The target is a bacterial leucine-rich repeat domain-containing protein.

Target sequence: MERNEAYREAEQKIEAARRSGAKELDLSVRRGGYKTPKLTALPESLGQFTQLQSLNLTNNQLTTLPEWLGQLTQLQSLNLSTN

Starting nanobody, numbered sequentially along the chain: DVQLVESGGGLVQAGGSLRVSCAASGRTFSVVLSGWFRQAPGKEREFVAAILLWNDITYYADSVKGRFTISRDSAKNTVYLQMNSLKPEDTAVYYCAASETYEYARYSEPGLYDYWGQGTQVTVSS

Structure prediction before any mutation:
Amino acid sequence: MERNEAYREAEQKIEAARRSGAKELDLSVRRGGYKTPKLTALPESLGQFTQLQSLNLTNNQLTTLPEWLGQLTQLQSLNLSTN
Amino acid sequence: DVQLVESGGGLVQAGGSLRVSCAASGRTFSVVLSGWFRQAPGKEREFVAAILLWNDITYYADSVKGRFTISRDSAKNTVYLQMNSLKPEDTAVYYCAASETYEYARYSEPGLYDYWGQGTQVTVSS
Repeated sequence: MERNEAYREAEQKIEAARRSGAKELDLSVRRGGYKTPKLTALPESLGQFTQLQSLNLTNNQLTTLPEWLGQLTQLQSLNLSTN
Repeated sequence: DVQLVESGGGLVQAGGSLRVSCAASGRTFSVVLSGWFRQAPGKEREFVAAILLWNDITYYADSVKGRFTISRDSAKNTVYLQMNSLKPEDTAVYYCAASETYEYARYSEPGLYDYWGQGTQVTVSS
């Protein structure tokens, strides 16, 4: 499994959510096999999703938060558990 | 994973000011919400103030609005509570708390918070 697979899947989820007008985005990694890829970095396109109200990043491998996350001023829910 | 240490408590006369600090260490990168709670003897722990660590939006209990200010210094991983116009009823142990989860409806609930300090005593004499 390539190390950027989770990043590319997240980009696709972000694009789909933007197209549908969604205000919630779930990028968490749920229970799965050993090969379930995890995010080590957030796609920059997420910073443009300023209408977002809920962002779930649970159970990934993030070690830093990008400064542009502050652009998500409408968030009512943000979860970084188990990173 | 995250350790919180409060400091700056003490005795102050009514009308005075005091600043308490909360230094965070450990795996602090995933903390998105920090807050202050307080507990007077014989009372339940109550919400005082909170700050969102990705955009610096703040919340306050009605009893402290206009008198208390929460702030942070991200370079020092430290959150502050400036308490002005102190009253005897502000006497309590003040606890710093932090969470890896933020929910708008629950920021004032102790149960949302994953990490807690040991507390610092603030005593306001009449």

All structures and binding effects here are predicted rather than measured, and they may be mistaken.

## Variant 1: Y102R

With Y102R, the binder is predicted to bind the target far more loosely than the starting design, which remains the reference. Tyr102, in the binder's CDR3 loop, rests against target Gln76 and forms a backbone hydrogen bond with Leu78 in a target strand. With arginine there, the complex cannot be modelled reliably. A flexible, charged side chain may be a poor substitute for a flat ring beside this strand.

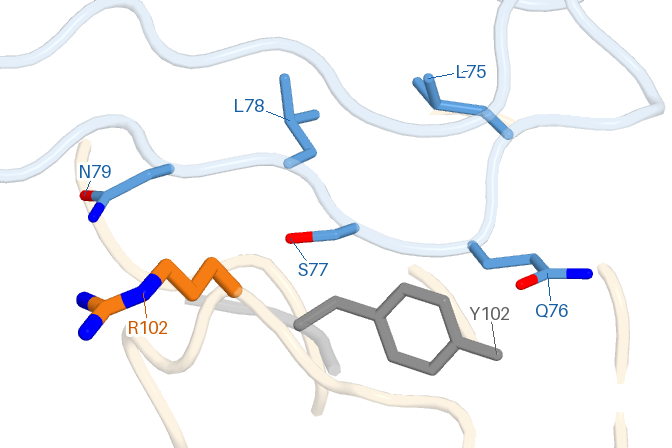
Y102R near target residues Leu75 to Asn79, with the old side chain gray, the new one orange and the target's residues blue. Throughout, dashed lines are the polar contacts of just the one model drawn; the description keeps to bonds found in a majority of the models.

## Variant 2: Y104F

The Y104F form is predicted to grip the target about as tightly as the reference, and the mutation is not kept. In CDR3, both Tyr104 and Phe104 lie against target Gln76 and bond to it backbone to backbone. The tyrosine hydroxyl appears to contribute little.

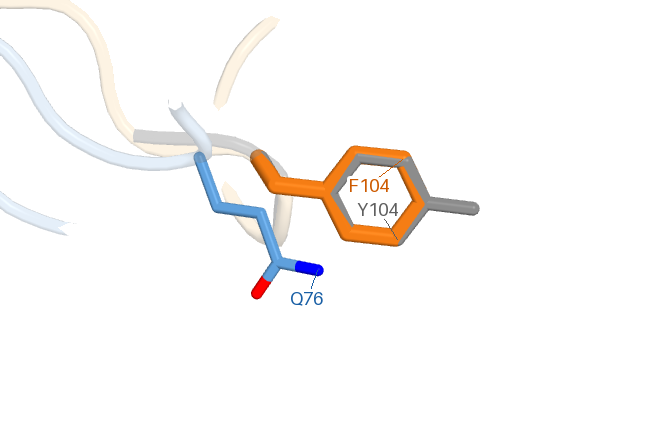
Y104F beside target Gln76.

## Variant 3: W54Y, Y102F, Y104L

Relative to the reference, W54Y, Y102F and Y104L together seem to favor complex formation in the prediction. This variant becomes the reference.

In CDR2, Tyr54 touches the same hydrophobic target residues as the tryptophan did, Leu69, Leu75 and Leu78, but gives up a hydrogen bond to the backbone of target Leu72. The binder's Phe102 and Leu104 preserve the contacts with target Gln76 and the backbone pairing. These contacts do not explain the gain, and no single mutation can be credited.

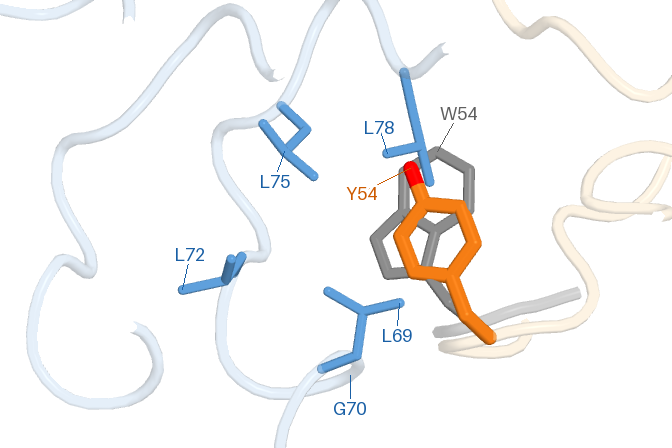
W54Y among target Leu69, Gly70, Leu72, Leu75 and Leu78.

## Variant 4: E100Y

E100Y leaves predicted binding essentially where it was and is not carried forward. Like the glutamate, Tyr100 in CDR3 forms a backbone hydrogen bond with target Leu80. It adds a contact with target Ser81, while binder Ser30 comes against Leu80. Since an acid and an aromatic ring fare alike, the main chain probably does the work here.

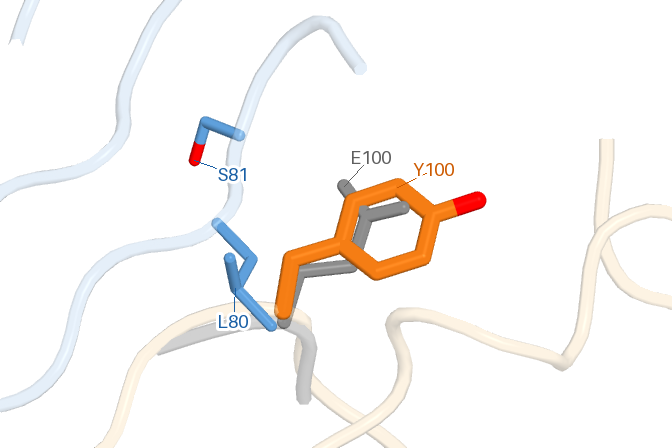
E100Y beside target Leu80 and Ser81.

## Variant 5: Y54V

Once Y54V is made, the predicted interaction is about as strong as in the reference, which stays in place. The smaller valine reaches target Leu78 but loses Leu69 and Leu75. Other binder residues may compensate: Asn55 bonds to the backbone of target Leu72, Ile57 meets target Thr73, and Phe102 meets target Ser77. An aromatic ring at position 54 thus seems dispensable.

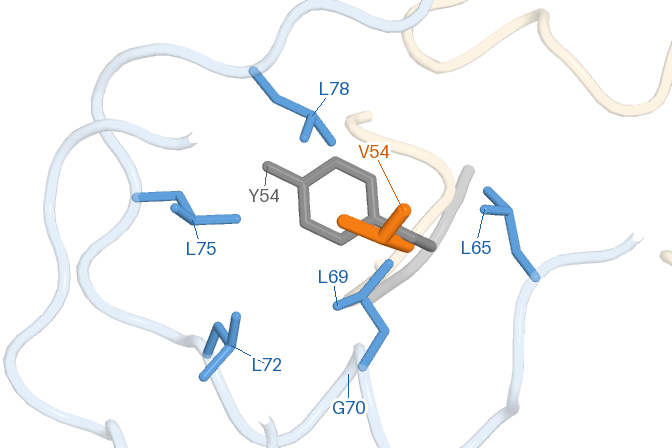
Y54V with target Leu65, Leu69, Gly70, Leu72, Leu75 and Leu78.

## Variant 6: N55G

With N55G, the binder is expected to hold the target far more loosely, so the reference is unchanged. Asn55 in CDR2 sits against Gly70 in a target helix, whereas glycine only grazes it. The penalty is large for so small a contact. Glycine may also make the loop more flexible and costlier to order on binding.

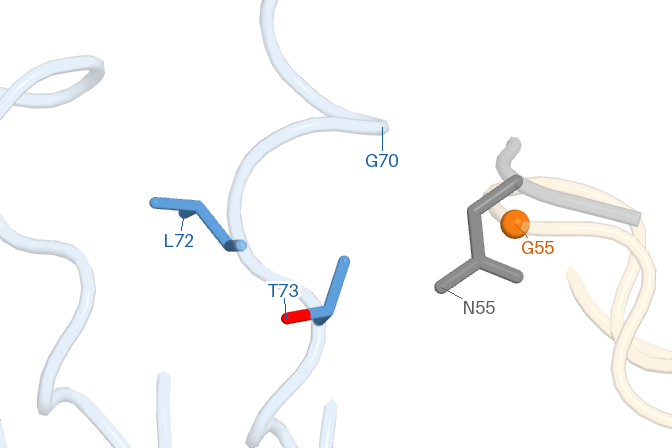
N55G near target Gly70, Leu72 and Thr73.

## Variant 7: F29Q, F102Y, L104T

The form carrying F29Q, F102Y and L104T is predicted to grip the target much less tightly and is set aside. In CDR1, Phe29 spreads across target Leu62, Thr63, Thr64 and Asn83, while glutamine retains only Thr63. Binder Tyr102 and Thr104 keep the contacts of their predecessors, and Thr104 adds a hydrogen bond to the backbone of target Gln76. Losing the broad hydrophobic ring at position 29 is a plausible cause, although this variant does not isolate it.

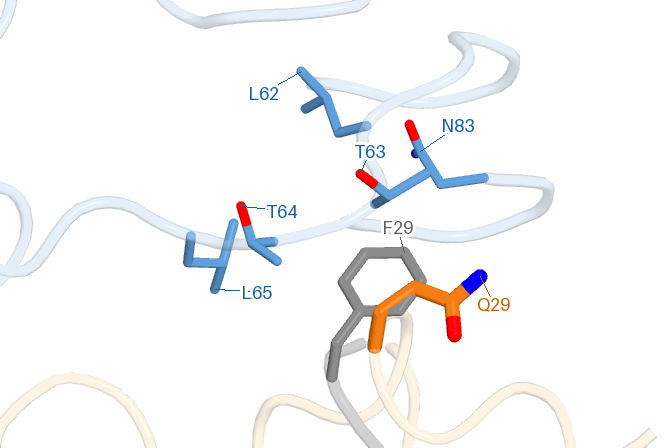
F29Q with target Leu62 to Leu65 and Asn83.

## Variant 8: E100D

Relative to the reference, E100D seems to leave modelled complex formation unaffected, and it is not kept. The shorter acid preserves the backbone bond to target Leu80, again suggesting that the side chain matters little. Binder Arg27 loses its hydrogen bond to the backbone of target Asn83 at no evident cost.

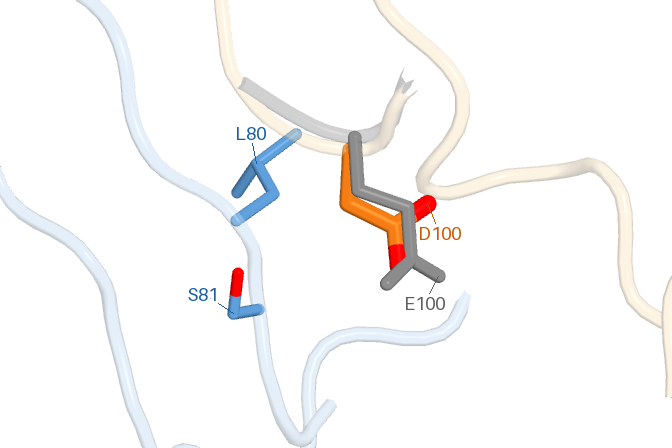
E100D beside target Leu80 and Ser81.

## Variant 9: T101I

T101I improves predicted binding to the target, and the variant becomes the reference. In CDR3, both threonine and isoleucine lie against Asn79 in the target strand. Thr101 forms hydrogen bonds to target Asn79 and Ser81 in the starting design, but these are already absent from the design being mutated. Isoleucine may therefore replace an underused hydroxyl with more nonpolar surface while retaining the β-branched shape that suits an extended backbone.

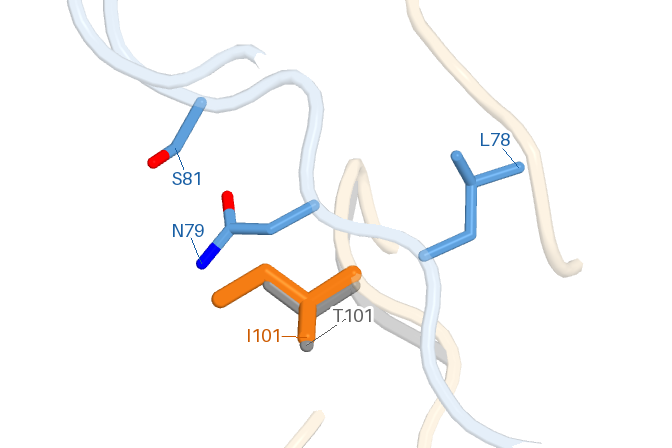
T101I with target Leu78, Asn79 and Ser81.

## Variant 10: N55Q

Once N55Q is made, the predicted interaction is strengthened, and this variant takes over as the reference. Gln55 keeps the contact with target Gly70 and adds hydrogen bonds to the backbone of target Leu69 and Leu72. The extra methylene group probably brings the amide within reach of these groups.

Other contacts shift as well. Binder Phe29 and Tyr54 both meet target Leu65, while Phe29 leaves Asn83 and Tyr54 leaves Leu75 and Leu78.

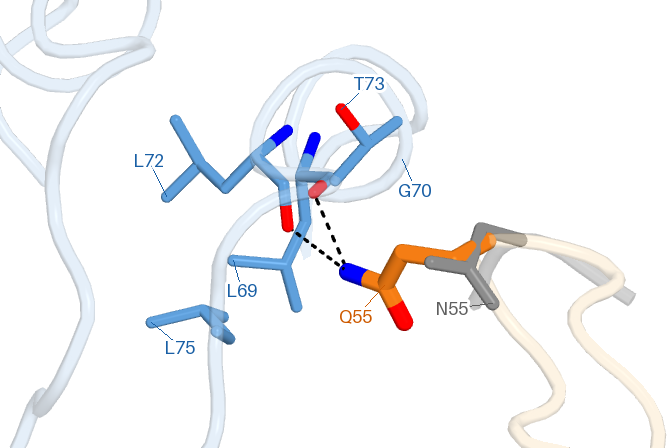
N55Q with target Leu69, Gly70, Leu72, Thr73 and Leu75.

## Variant 11: Q55K

With Q55K, the binder is predicted to bind far more loosely, so Gln55 stays. Lysine bonds to the backbone of target Thr73 but abandons the glutamine's contacts with Leu69, Gly70 and Leu72. Binder Tyr54 returns from target Leu65 to Leu75 and Leu78. Length alone is evidently insufficient: the site seems to prefer a neutral amide to a charged amine, which is costly to strip of water.

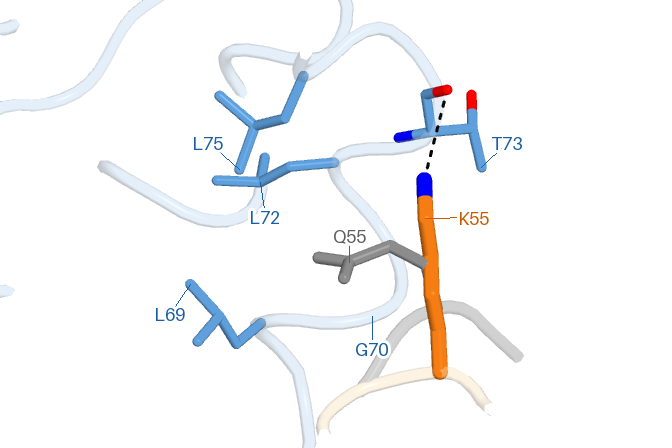
Q55K with target Leu69, Gly70, Leu72, Thr73 and Leu75.

## Variant 12: Y54D, F102W, E103S

The form with Y54D, F102W and E103S is expected to grip the target far less tightly and is dropped. In the reference, binder Tyr54 covers target Leu65 and Leu69, Phe102 lies against target Gln76, and Glu103 only brushes Gln76 and Ser77. The variant yields no trustworthy bound structure, so its contacts are unknown. Placing a charged aspartate among leucines is a likely liability, but the effects of the mutations cannot be separated.

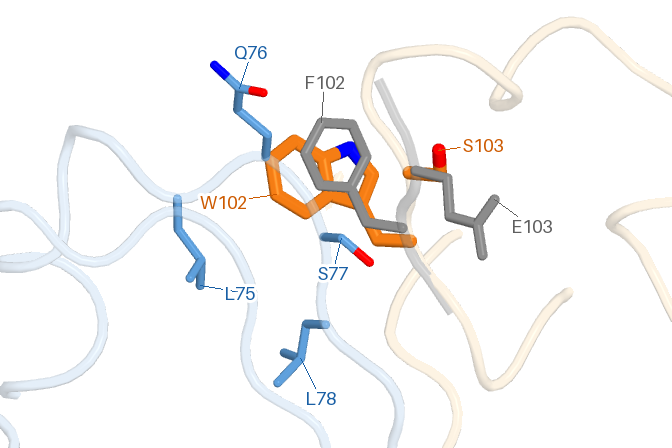
F102W and E103S near target Leu75 to Leu78.

## Variant 13: F102H

Relative to the reference, F102H seems to disfavor complex formation in the model, and Phe102 is retained. Histidine keeps both the contact with target Gln76 and the backbone bond to Leu78, so the contacts do not account for the loss. Its smaller, more polar ring may gain less from burial than a phenyl ring does.

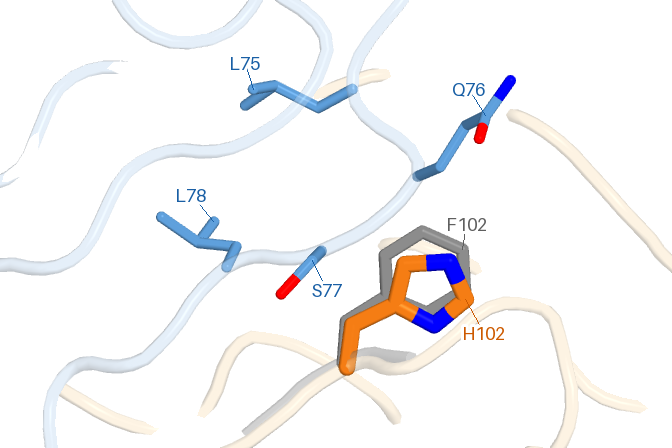
F102H beside target Leu75 to Leu78.

## Variant 14: L104G

L104G impairs predicted binding and is not carried forward. The backbone bond to target Gln76 survives, but the side-chain contact with that residue disappears. Glycine also frees the main chain, which may make this end of the strand pairing less stable.

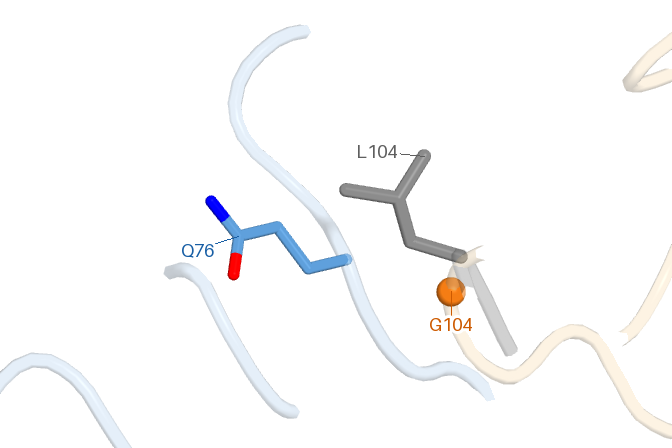
L104G beside target Gln76.

## Variant 15: Y54W, Q55N, D114E

Once Y54W, Q55N and D114E are made, the predicted interaction is undermined, and the reference stands. The first two mutations restore the starting CDR2. Trp54 touches target Leu69, Leu75 and Leu78 but not Leu65, and binder Phe29 regains target Asn83. Asn55 only skims target Gly70, Leu72 and Thr73, without the glutamine's hydrogen bonds. Position 114 in CDR3 makes no lasting target contact with either acid.

The loss is consistent with the benefit of N55Q in variant 10, though the other mutations may contribute.

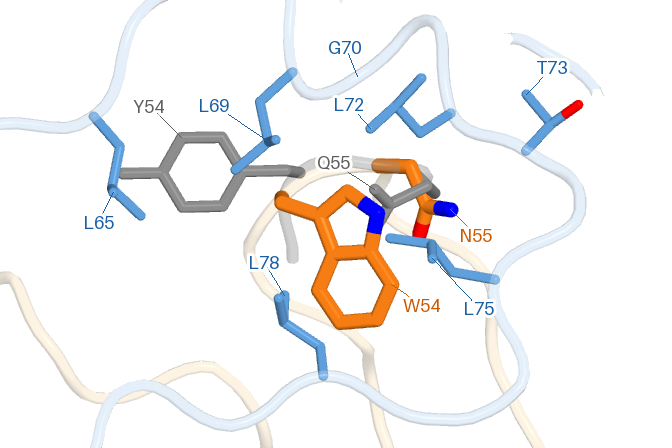
Y54W and Q55N with target Leu65, Leu69, Gly70, Leu72, Thr73, Leu75 and Leu78.

## Variant 16: S30L, I101Y, L104T

With S30L, I101Y and L104T, the binder is predicted to bind more loosely, and none of them is kept. In CDR1, Ser30 is at the fringe of target Leu65 and Leu80, and leucine is equally peripheral to Leu80 and Asn83. Binder Tyr101 still meets target Asn79, and Thr104 keeps the contacts with target Gln76. Binder Phe102 even gains contacts with target Leu75, Ser77 and Leu78. Nothing here explains the loss or assigns it to one mutation.

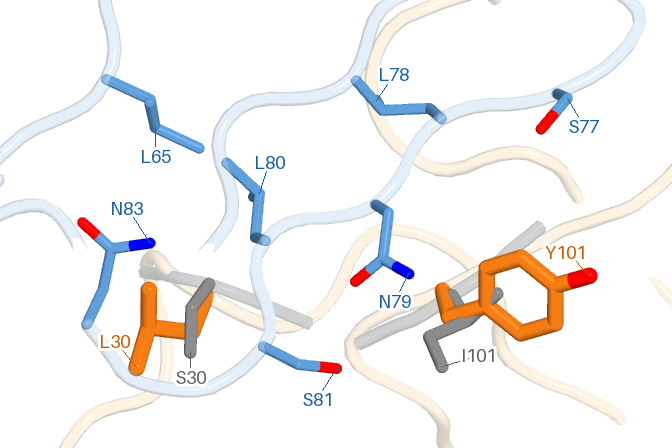
I101Y and S30L with target Leu65, Ser77 to Ser81 and Asn83.

## Variant 17: L104S

The L104S form is predicted to grip the target about as tightly as the reference, which keeps Leu104. Serine preserves both the backbone bond and the side-chain contact with target Gln76. Set beside the glycine result, this suggests that position 104 benefits from a side chain but does not need a large or hydrophobic one.

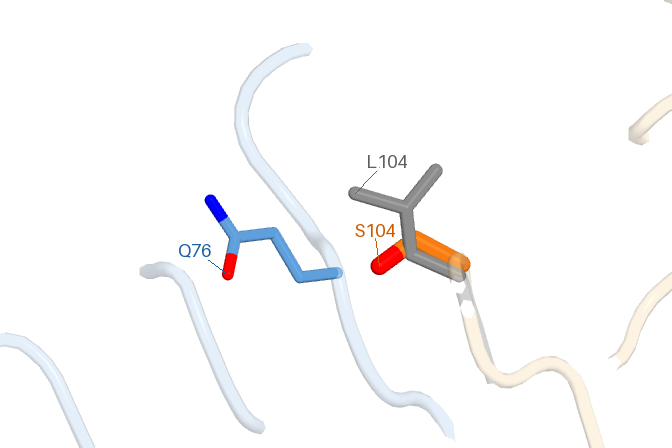
L104S beside target Gln76.

## Variant 18: F102W

Relative to the reference, F102W seems to disfavor complex formation in the prediction, and it is not adopted. Tryptophan keeps the contact with target Gln76 and the backbone bond to Leu78. It also lies against Leu75, Ser77 and Leu78 and bonds to the Leu75 backbone. More contact need not mean a better fit, and the bulky indole may be accommodated only with some strain.

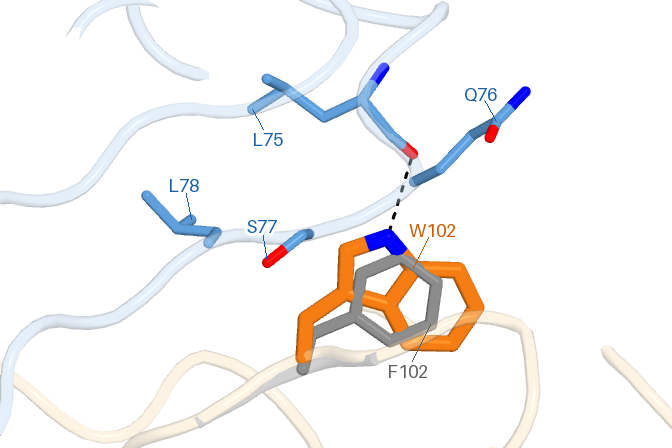
F102W beside target Leu75 to Leu78.

## The resulting design

The best design is variant 10, which carries W54Y, N55Q, T101I, Y102F and Y104L. It is predicted to bind far better than the starting nanobody, and its interface is modelled with confidence.

Final sequence: DVQLVESGGGLVQAGGSLRVSCAASGRTFSVVLSGWFRQAPGKEREFVAAILLYQDITYYADSVKGRFTISRDSAKNTVYLQMNSLKPEDTAVYYCAASEIFELARYSEPGLYDYWGQGTQVTVSS

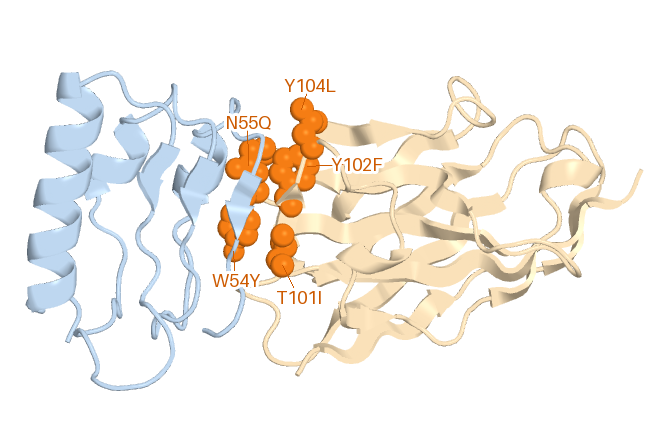
The final complex, with the target pale blue, the binder pale orange and the side chains that differ from the start shown as orange spheres.

## What the target asks of a binder

The predictions favor a CDR3 that runs alongside the target strand, with binder positions 100, 102 and 104 bonded backbone to backbone with target Leu80, Leu78 and Gln76. Position 100 accepts glutamate, aspartate or tyrosine. At position 101, isoleucine is preferred to threonine against target Asn79. Position 102 favors a medium-sized, largely nonpolar ring: phenylalanine does better than histidine or tryptophan, and arginine is strongly disfavored. Position 104 tolerates varied side chains, but glycine is best avoided.

In CDR2, the predictions favor glutamine at position 55, where its amide reaches the backbone of target Leu69 and Leu72. Asparagine does less well, and glycine and lysine carry large penalties. Position 54 faces target leucines and accepts tyrosine or valine; aspartate appears only in a combination that fares very poorly.

In CDR1, the favored design keeps Phe29 across target Leu62 to Leu65 and Val32 against target Leu78 and Leu80, although neither is tested alone. The bond from binder Arg27 to target Asn83 seems expendable. Overall, the predictions favor intact backbone pairing, nonpolar cover for the target's leucines and a well-placed neutral amide, and they discourage adding positive charge at position 55 or 102, or bulk merely to gain contacts.